Substitutions in a nanobody designed against the flagellar export chaperone FliS

Target, FliS from Bacillaceae: MDYQKVKGKYEEASVVTASNNEIIILMIQKALQNLEKAKIAIQICNLPEKNRLLNQVQQIVLELMTYVNMQTEEGKRVLALYDYINRRLIEANIEKSVLKVNEVEEYFMELLAAWKDVKKQHVKLKCSKE

Starting nanobody (VHH): EVQLVESGGGLVQPGGSLRLSCAASGFTRRIFFMAWFRQAPGKEREFVAESTRGGDTKYGASVVGRFTMSRDDSKNTVYLQMNSLRAEDTAVYYCAAPEGLPLSLEYAYWGQGTLVTVSS

Predicted structure:
């Protein structure tokens, strides 16, 4: 089996099988961008921008919840974390609290790392089934 | 260094109560889930309770209604209030925490345990 045939198979599978994991990773990255901007908005007292950005992160969390299988114990744990994050975002917004935004940011950074690991495992499993 | 240190075990009569504590230190990240497990002699480790930072709790069927888990995140400490103790509650009780956030059921950090003995 030549290199071109093997390479084409991996690239074809990667294009055809774009996964929910890739969408989830992009949403978490967007949430992290908005959280960083929200901290700046709090610091400069730009309250309309703070509200807009934190509300956008809450909408991202609600969308992330739709990808979770709540019939599994892993899914139930992820939902518990997302629910806590939403409650903390509401508190951070009302209180104008950079500290609570930082806490939420830490959870998103950990989620990003975890979802990147899941993506790597799925790619490895596909390749090894050849 | 990450450490979980349990305390509060001891000898108690059936129907009695004990309160266990677990102090967590050395974590560089916020701990969202904390749990209690137990292991009786000759048995597999059994889930007892789990709590989130938000205060949501979950209990094993054998202890629901008798045990209450709580957290004090300002002290990085979790508690297990054990009421209406029975002989079958005799075990070494372990505090546990996952390494990261919750895409896995795996607990990476464990305390050394505290012995609870329920006997007449």
């Amino acid at each position: 089996m030549d290199y071109q045939k093997v390479k084409g198979k991996y690239e074809e599978a990667s294009v055809v099988t774009a996964s929910n994991n890739e969408i989830i990773i992009l949403m978490i990255q967007k949430a992290l961008q908005n959280l960083e901007k929200a901290k700046i908005a709090i610091q400069i007292c730009n309250l309309p921008e703070k509200n807009r950005l934190l509300n956008q992160v809450q909408q991202i969390v609600l969308e992330l919840m739709t990808y979770v299988n709540m019939q599994t114990e892993e899914g139930k744990r992820v939902l518990a974390l997302y629910d806590y994050i939403n409650r903390r975002l509401i508190e951070a917004n009302i209180e104008k609290s950079v500290l609570k935004v930082n806490e939420v940011e830490e959870y998103f950074m950990e989620l990003l790392a975890a979802w990147k690991d899941v993506k790597k495992q799925h790619v490895k499993l596909k390749c090894s089934k050849e | 260094e990450v450490q979980l240190v349990e305390s509060g075990g001891g000898l108690v009569q059936p129907g009695g109560s004990l309160r266990l504590s677990c102090a967590a230190s050395g974590f560089t990240r916020r701990i969202f889930f904390m749990a209690w497990f137990r292991q009786a002699p000759g048995k597999e480790r059994e889930f007892v309770a789990e709590s989130t930072r938000g205060g949501d709790t979950k209990y094993g069927a054998s202890v629901v209604g008798r045990f209450t888990m709580s957290r004090d995140d300002s002290k990085n400490t979790v508690y297990l209030q054990m009421n209406s103790l029975r002989a079958e509650d005799t075990a070494v009780y372990y505090c546990a925490a996952p390494e990261g956030l919750p895409l896995s059921l795996e607990y990476a950090y464990w305390g050394q345990g505290t012995l609870v003995t329920v006997s007449s």

Residues are numbered sequentially along each chain, without an antibody numbering scheme. All structures and binding outcomes described here are computed predictions, not measurements.

The starting site is a helical surface where the target's A80, L81, Y84 and Y107 form a largely nonpolar patch bordered by charged residues. Binder F32, in CDR1, covers this patch, and neighbouring F33 lies against target R77. Binder R30, E50, R53 and K58 form salt bridges with target E106, R77, E103 and E73, respectively. In CDR3, binder L101 meets target L81, Y107 and E110, while binder L103 reaches target A114 and W115.

Trial 1. If we introduce L105M, predicted binding stays about the same. At this CDR3 position, methionine lies against target E73, E74 and R77, just as leucine does. The two nonpolar side chains are similar in size and appear interchangeable here. The starting design remains the best design so far.

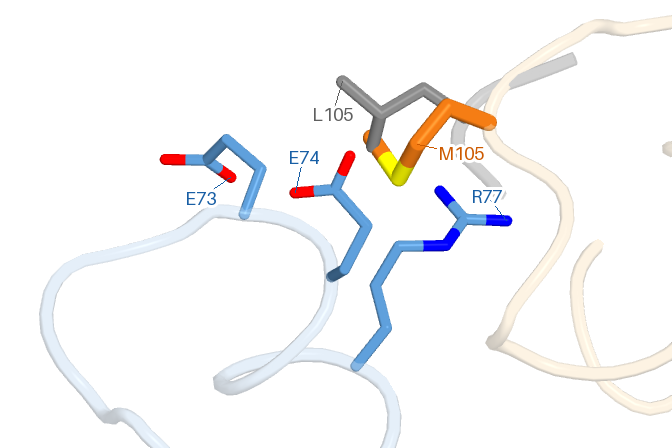
L105M beside target E73, E74 and R77, with the old side chain in gray, the new one in orange and target residues in blue. The close-ups each come from a single predicted structure, whose polar contacts are dashed; the text follows the consensus of the predictions, so the two can differ.

Trial 2. Y107R seems to help binding in the prediction. The CDR3 tyrosine hydrogen-bonds to target R77, whereas the arginine has no steady partner, so the benefit is probably indirect. The backbones of binder G54 and L103 gain hydrogen bonds to target R87 and R77, respectively, and L103 also settles against R77. Binder D56 no longer sits near the like charge of target D83, although binder L105 loses contact with target E73. Y107R is carried forward.

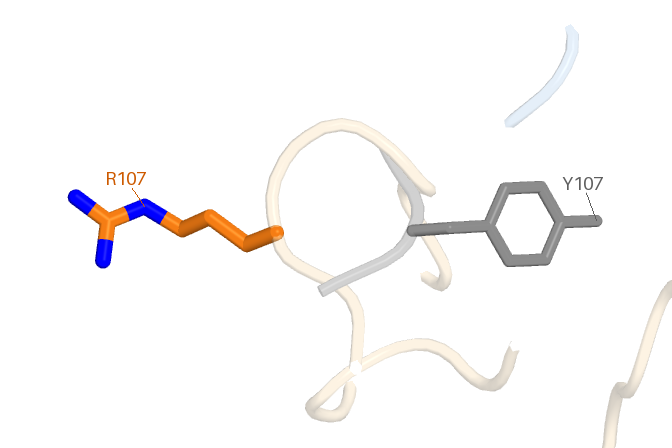
Y107R, with the old binder superimposed on the new pose and no target residue near enough to draw.

Trial 3. Adding L103S to the binder is expected to weaken binding. In CDR3, serine touches target R77 and V78, but the backbone hydrogen bond to R77 seen with leucine is gone. Binder L101 also loses target E110, while binder E50 and P102 gain packing. A small polar side chain may support this loop less well. Leucine stays.

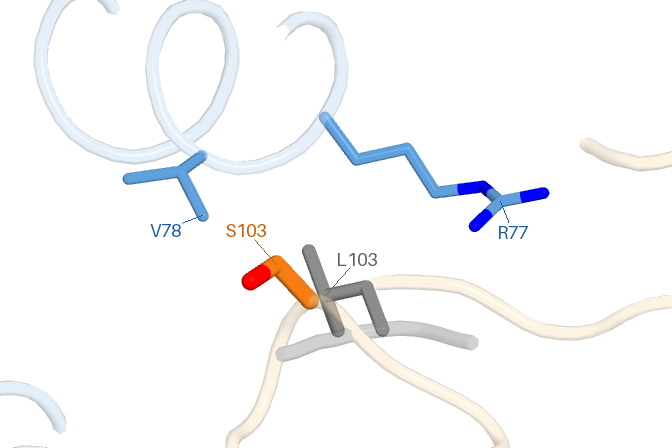
L103S with target R77 and V78.

Trial 4. For F32Y, the prediction is much weaker binding than in the best design so far. The CDR1 phenylalanine rests on target A80, L81 and Y84. With tyrosine, the pose shifts and the ring meets target L81 and Y107. The added hydroxyl is probably hard to accommodate on this nonpolar patch, and the substitution is dropped.

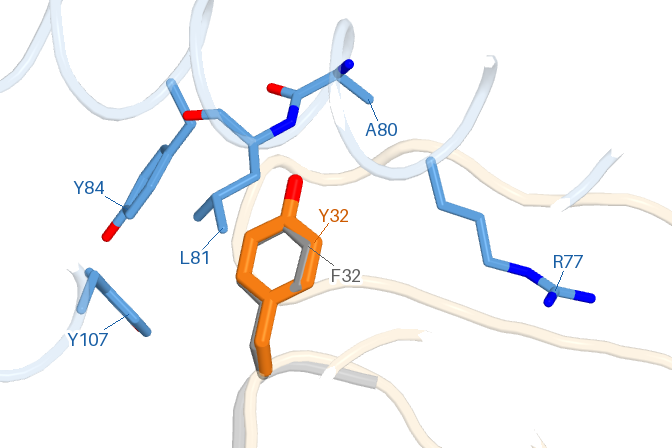
F32Y among target R77, A80, L81, Y84 and Y107, with the old binder superimposed on the new pose.

Trial 5. Predicted binding after L105R is weaker. Leucine lies along target R77, whereas arginine brings a second positive charge close to it, making repulsion a likely cause. The pose shifts, and binder G54 and L103 lose their backbone hydrogen bonds to target R87 and R77, although binder L101 gains contact with target L81. The variant is set aside.

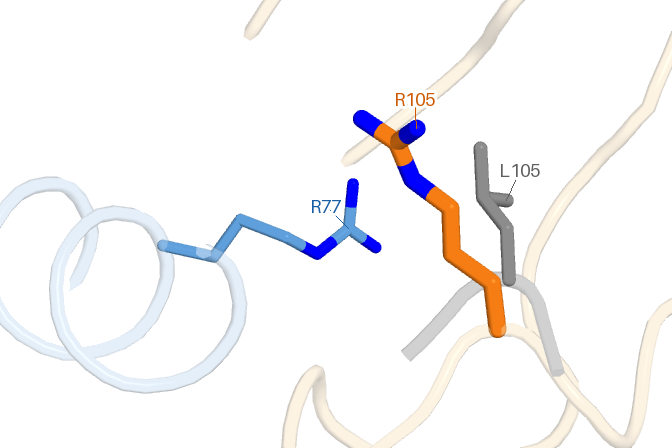
L105R beside target R77.

Trial 6. Versus the best design so far, the L103F variant is predicted to bind about equally well. Phenylalanine keeps the backbone hydrogen bond and packing with target R77 and also reaches target L81. Binder P102 gains contact with target E74, but binder D56 again approaches the like charge of target D83. These changes may offset one another, and the design is left as it is.

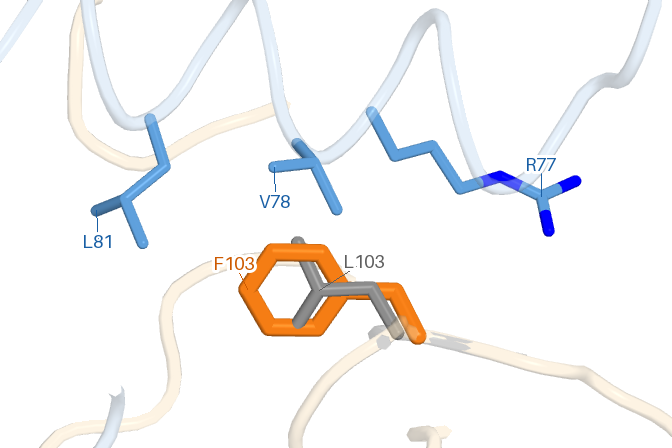
L103F with target R77, V78 and L81.

Trial 7. If we introduce F32I, modelled binding becomes looser. Isoleucine contacts target L81 and Y107, giving up A80 and Y84, while binder R53 gains a hydrogen bond to target Y84. Together with F32Y, this suggests that the patch prefers a flat, wholly nonpolar ring and that hydrophobicity alone is insufficient. F32 is retained.

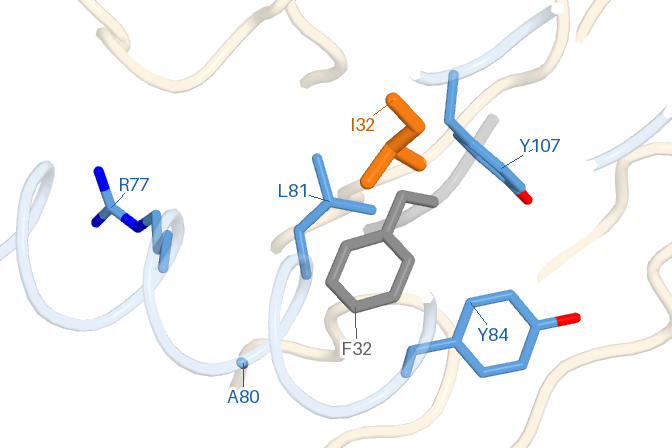
F32I among target R77, A80, L81, Y84 and Y107.

Trial 8. F33V+R53P+G100D+S104E appears to hurt predicted binding severely. The variant cannot be placed reliably on the target, so only the earlier contacts offer clues. Binder F33 lies against target R77, and binder S104 hydrogen-bonds to target E74. Binder R53, in CDR2, forms a salt bridge with target E103 and a hydrogen bond to target Y107, neither of which a proline side chain can supply. The new acids at binder positions 100 and 104 might also repel target E110 and E74. No single cause is isolated, and the set is discarded.

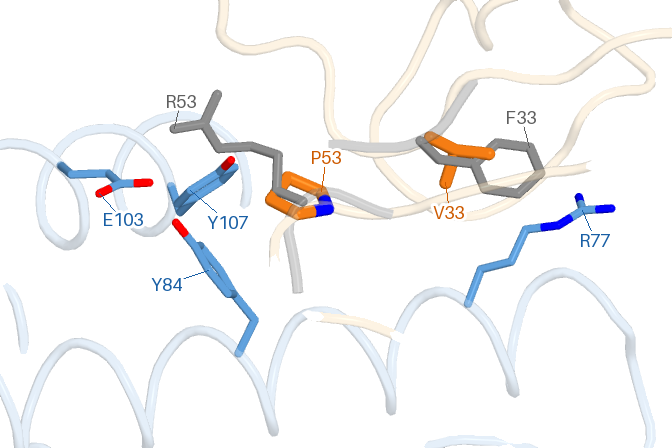
R53P and F33V with target R77, Y84, E103 and Y107, the variant superimposed on the earlier design's pose.

Trial 9. Adding F33Y+R53S+D56I+S104F is expected to make binding far weaker. Again, no dependable pose emerges. Serine lacks the charge that binder R53 offers target E103, and a phenylalanine side chain cannot hydrogen-bond to target E74 as binder S104 does. The ring beside target R77 gains a hydroxyl, while the replaced binder D56 only grazes target A80. Lost polar pairings are a plausible but unproven explanation. None of the substitutions is kept.

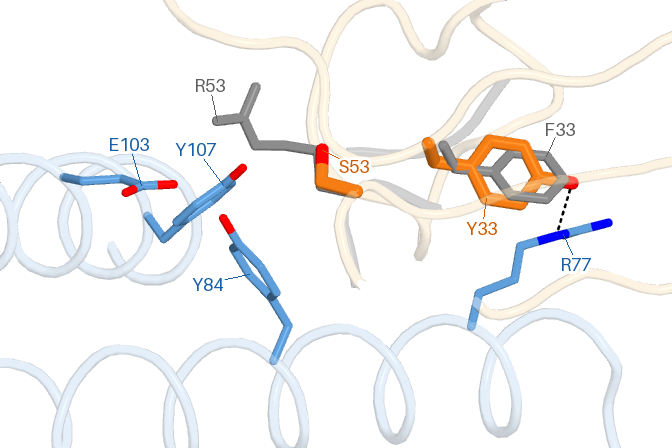
R53S and F33Y with target R77, Y84, E103 and Y107.

Trial 10. For R30H+G100L+L103F+L105R, the prediction is improved binding relative to the best design so far. The binder adopts a different pose. Where glycine hardly reaches target E110, binder L100 packs against target L81, Y107, E110 and L111, with a backbone hydrogen bond to E110. Binder residue 103 leaves target R77, and its new ring lies among target Y10, E11, E12, V15, A114, W115 and V118. In CDR1, H30 replaces the salt bridge to target E106 with side-chain and backbone hydrogen bonds. Binder R105 has no steady contact, which may spare it the repulsion suggested by trial 5. Greater nonpolar burial probably contributes, but neither L103F nor L105R helps alone, and the gain belongs to the combination. All four are carried forward.

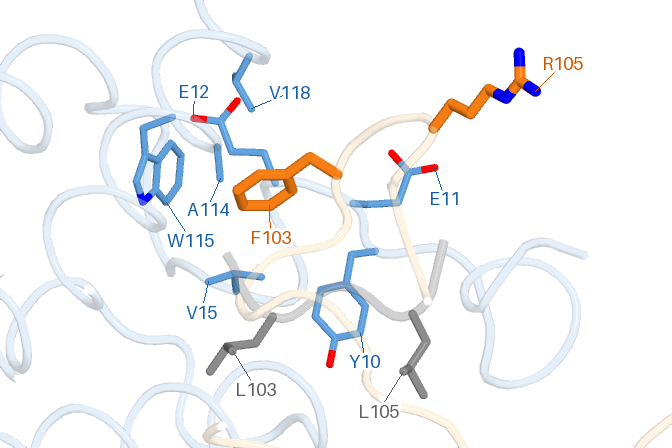
L103F and L105R with target Y10, E11, E12, V15, A114, W115 and V118, the old binder superimposed on the new pose.

Trial 11. Computed binding after E50D is weaker. The shorter CDR2 acid keeps the salt bridge to target R77 but loses glutamate's hydrogen bond to target Y3. Binder R29 gains a salt bridge with target E110, apparently without compensating. Reach seems to matter as well as charge, and E50 stays.

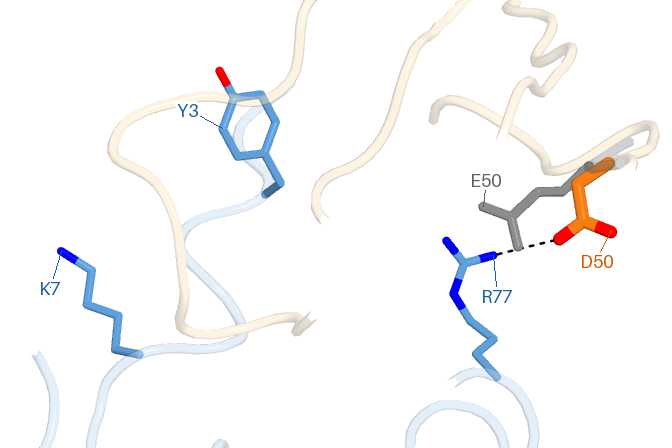
E50D with target Y3, K7 and R77.

Trial 12. Versus the best design so far, F32M+L101M+F103V+A108I is predicted to be a much weaker binder. Its placement is too uncertain to assign contacts. The set removes the rings of binder F32 and F103, alters binder L101 where it meets target V15, L111, A114 and W115, and enlarges binder A108 beside target Y3. Every replacement is nonpolar, which suggests that shape matters, although the individual effects are unresolved. The set is dropped.

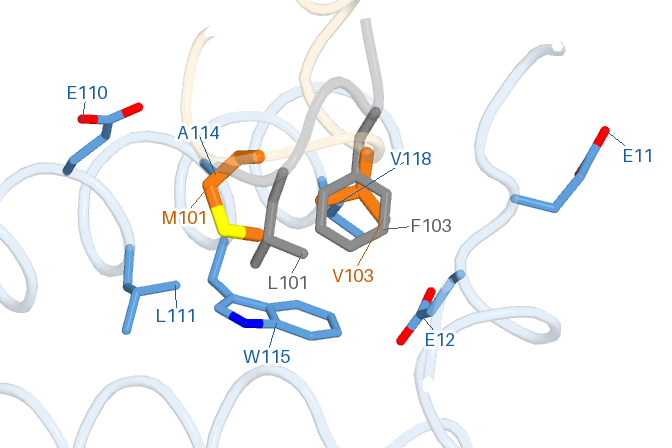
F103V and L101M with target E11, E12, E110, L111, A114, W115 and V118, the variant superimposed on the earlier design's pose.

Trial 13. If we introduce E99Y, predicted binding holds roughly steady. Either residue at this CDR3 position only brushes target R77 and E110, which may explain why such different chemistry is tolerated. Binder P102 loses its packing against target Y10. The design keeps E99.

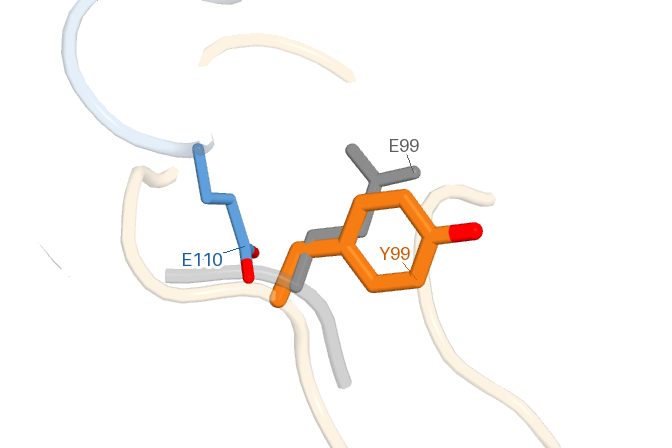
E99Y beside target E110.

Trial 14. F33G seems very damaging to modelled binding. Glycine removes the CDR1 ring that lies against target R77, and the variant has no reliable pose. An aromatic face can pack favorably against arginine, while glycine leaves a gap and makes the backbone more flexible. Either effect could contribute. F33 is retained.

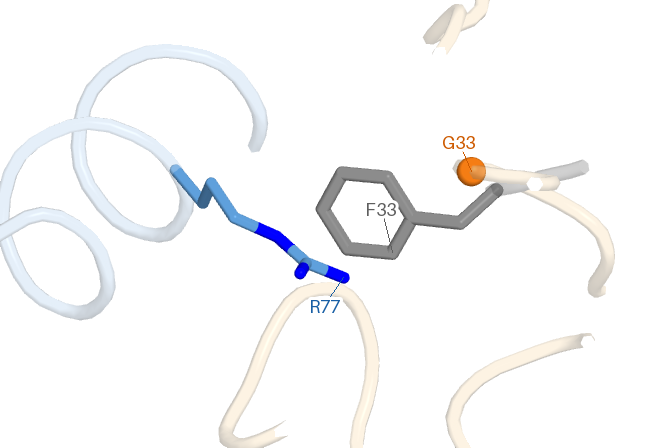
F33G beside target R77.

Trial 15. Adding T52N to the binder is expected to tighten binding. In CDR2, threonine makes no steady contact and asparagine only just reaches target A80. The contacts do not explain the improvement. T52N is carried forward.

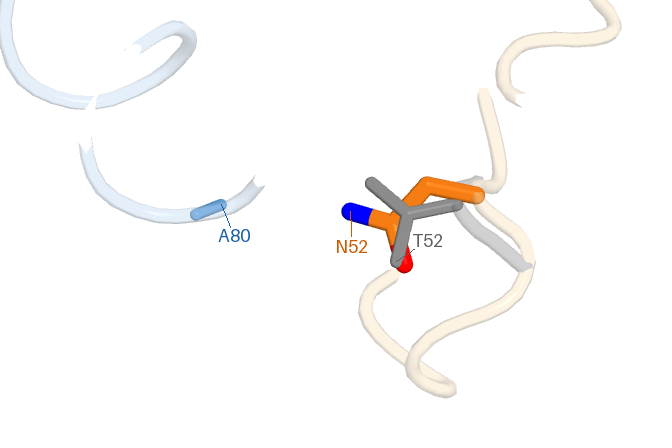
T52N beside target A80.

Trial 16. For F103K, the prediction is weakened binding relative to the best design so far. Lysine keeps contact with target V118 but loses the ring's packing against target Y10, E11, E12, V15, A114 and W115. The pose shifts, separating binder L101 from target V15 and binder framework W110 from target Y3. A flexible, charged chain probably fills this space poorly, despite the nearby glutamates. F103 stays.

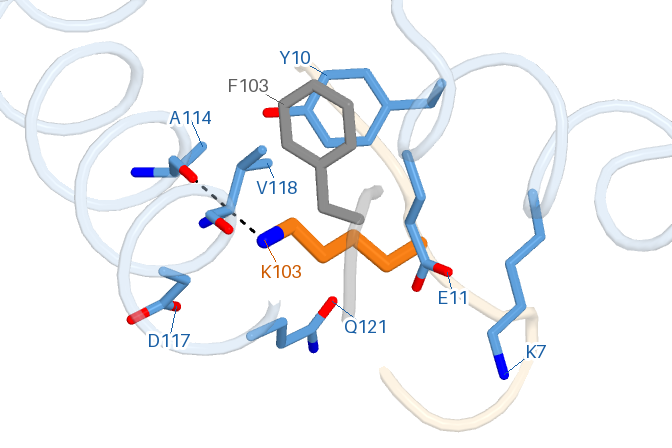
F103K with target K7, Y10, E11, A114, D117, V118 and Q121.

Trial 17. Predicted binding after H30Y+R53S+F103Y+A108G is far weaker. Binder Y30 preserves histidine's packing but not its hydrogen bonds to target E106. Binder S53 still touches target Y84, without arginine's salt bridge to target E103 or hydrogen bonds to target Y84 and Y107. Binder Y103 retains only target V118, and binder G108 loses target Y3. Binder L100, L101 and W110 also lose contacts. With losses this widespread, no one substitution can be blamed, and none is kept.

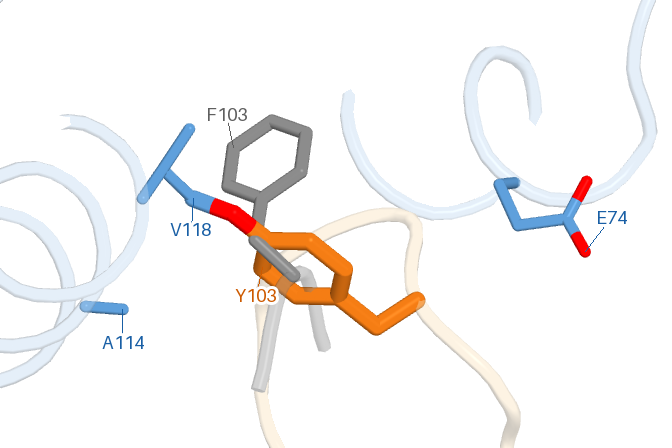
F103Y with target E74, A114 and V118, the old binder superimposed on the new pose.

Trial 18. Versus the best design so far, the G54W variant is predicted to bind much more weakly. The CDR2 glycine scarcely meets target Y84 and R87. Tryptophan lies against target A80, D83, Y84 and R87 and hydrogen-bonds to the A80 backbone, while binder R29 loses target E106. These contacts do not account for so large a decline, though the loop may need glycine's small size or backbone freedom. G54 is retained.

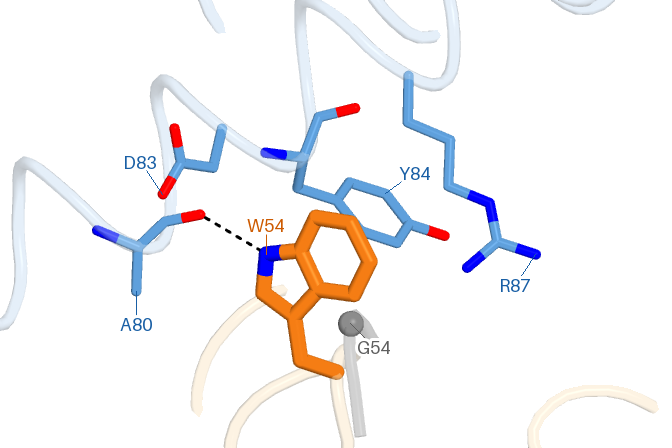
G54W with target A80, D83, Y84 and R87.

The best design overall comes from trial 15 and carries R30H+T52N+G100L+L103F+L105R+Y107R. It is predicted to bind far better than the starting nanobody, and its interface is modelled with confidence.

Final design: EVQLVESGGGLVQPGGSLRLSCAASGFTRHIFFMAWFRQAPGKEREFVAESNRGGDTKYGASVVGRFTMSRDDSKNTVYLQMNSLRAEDTAVYYCAAPELLPFSRERAYWGQGTLVTVSS

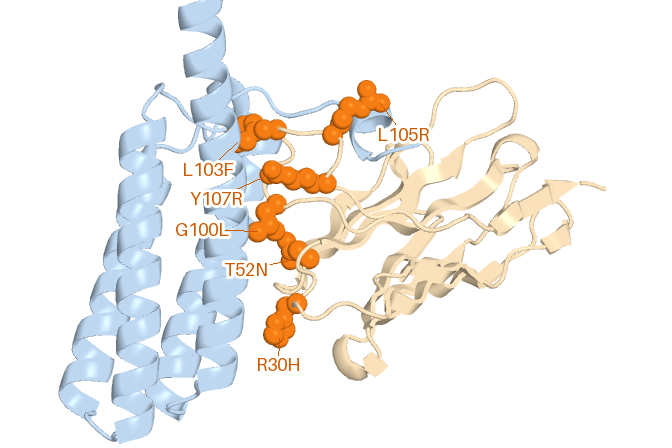
The final complex, with the target in pale blue, the binder in pale orange and side chains that differ from the start as orange spheres.

Against FliS, the predictions favor closely fitted nonpolar side chains at the centre of the interface. Binder F32 covers target L81, Y84 and Y107, and binder L100 and L101 extend the packing toward target L111 and W115. Binder F103 spans the target's Y10 to V15 segment and its A114 to V118 helical face. Phenylalanine fares best among the residues tried singly at positions 32 and 33, and also at 103 in the final pose. Binder A108 and framework F37, R45, F47 and W110 contact the target's N-terminal segment, although the framework positions are untested.

Around this core, the predictions favor matched polar partners. Target R77 takes the ring of binder F33 and an acid at binder position 50, preferably the longer glutamate. Binder H30 hydrogen-bonds to target E106, and binder R53 pairs with target E103, though both positions are varied only in combinations. Binder N52 and R107 are favored without a clear direct contact to explain why.

The predictions disfavor a hydroxyl or branched side chain at binder position 32, glycine at 33, serine or lysine at 103, tryptophan at 54, and a positive charge placed close to target R77. They also favor judging each substitution in its context, since added contacts alone do not ensure better predicted binding, and a residue that is unfavorable in one pose can be tolerated in another.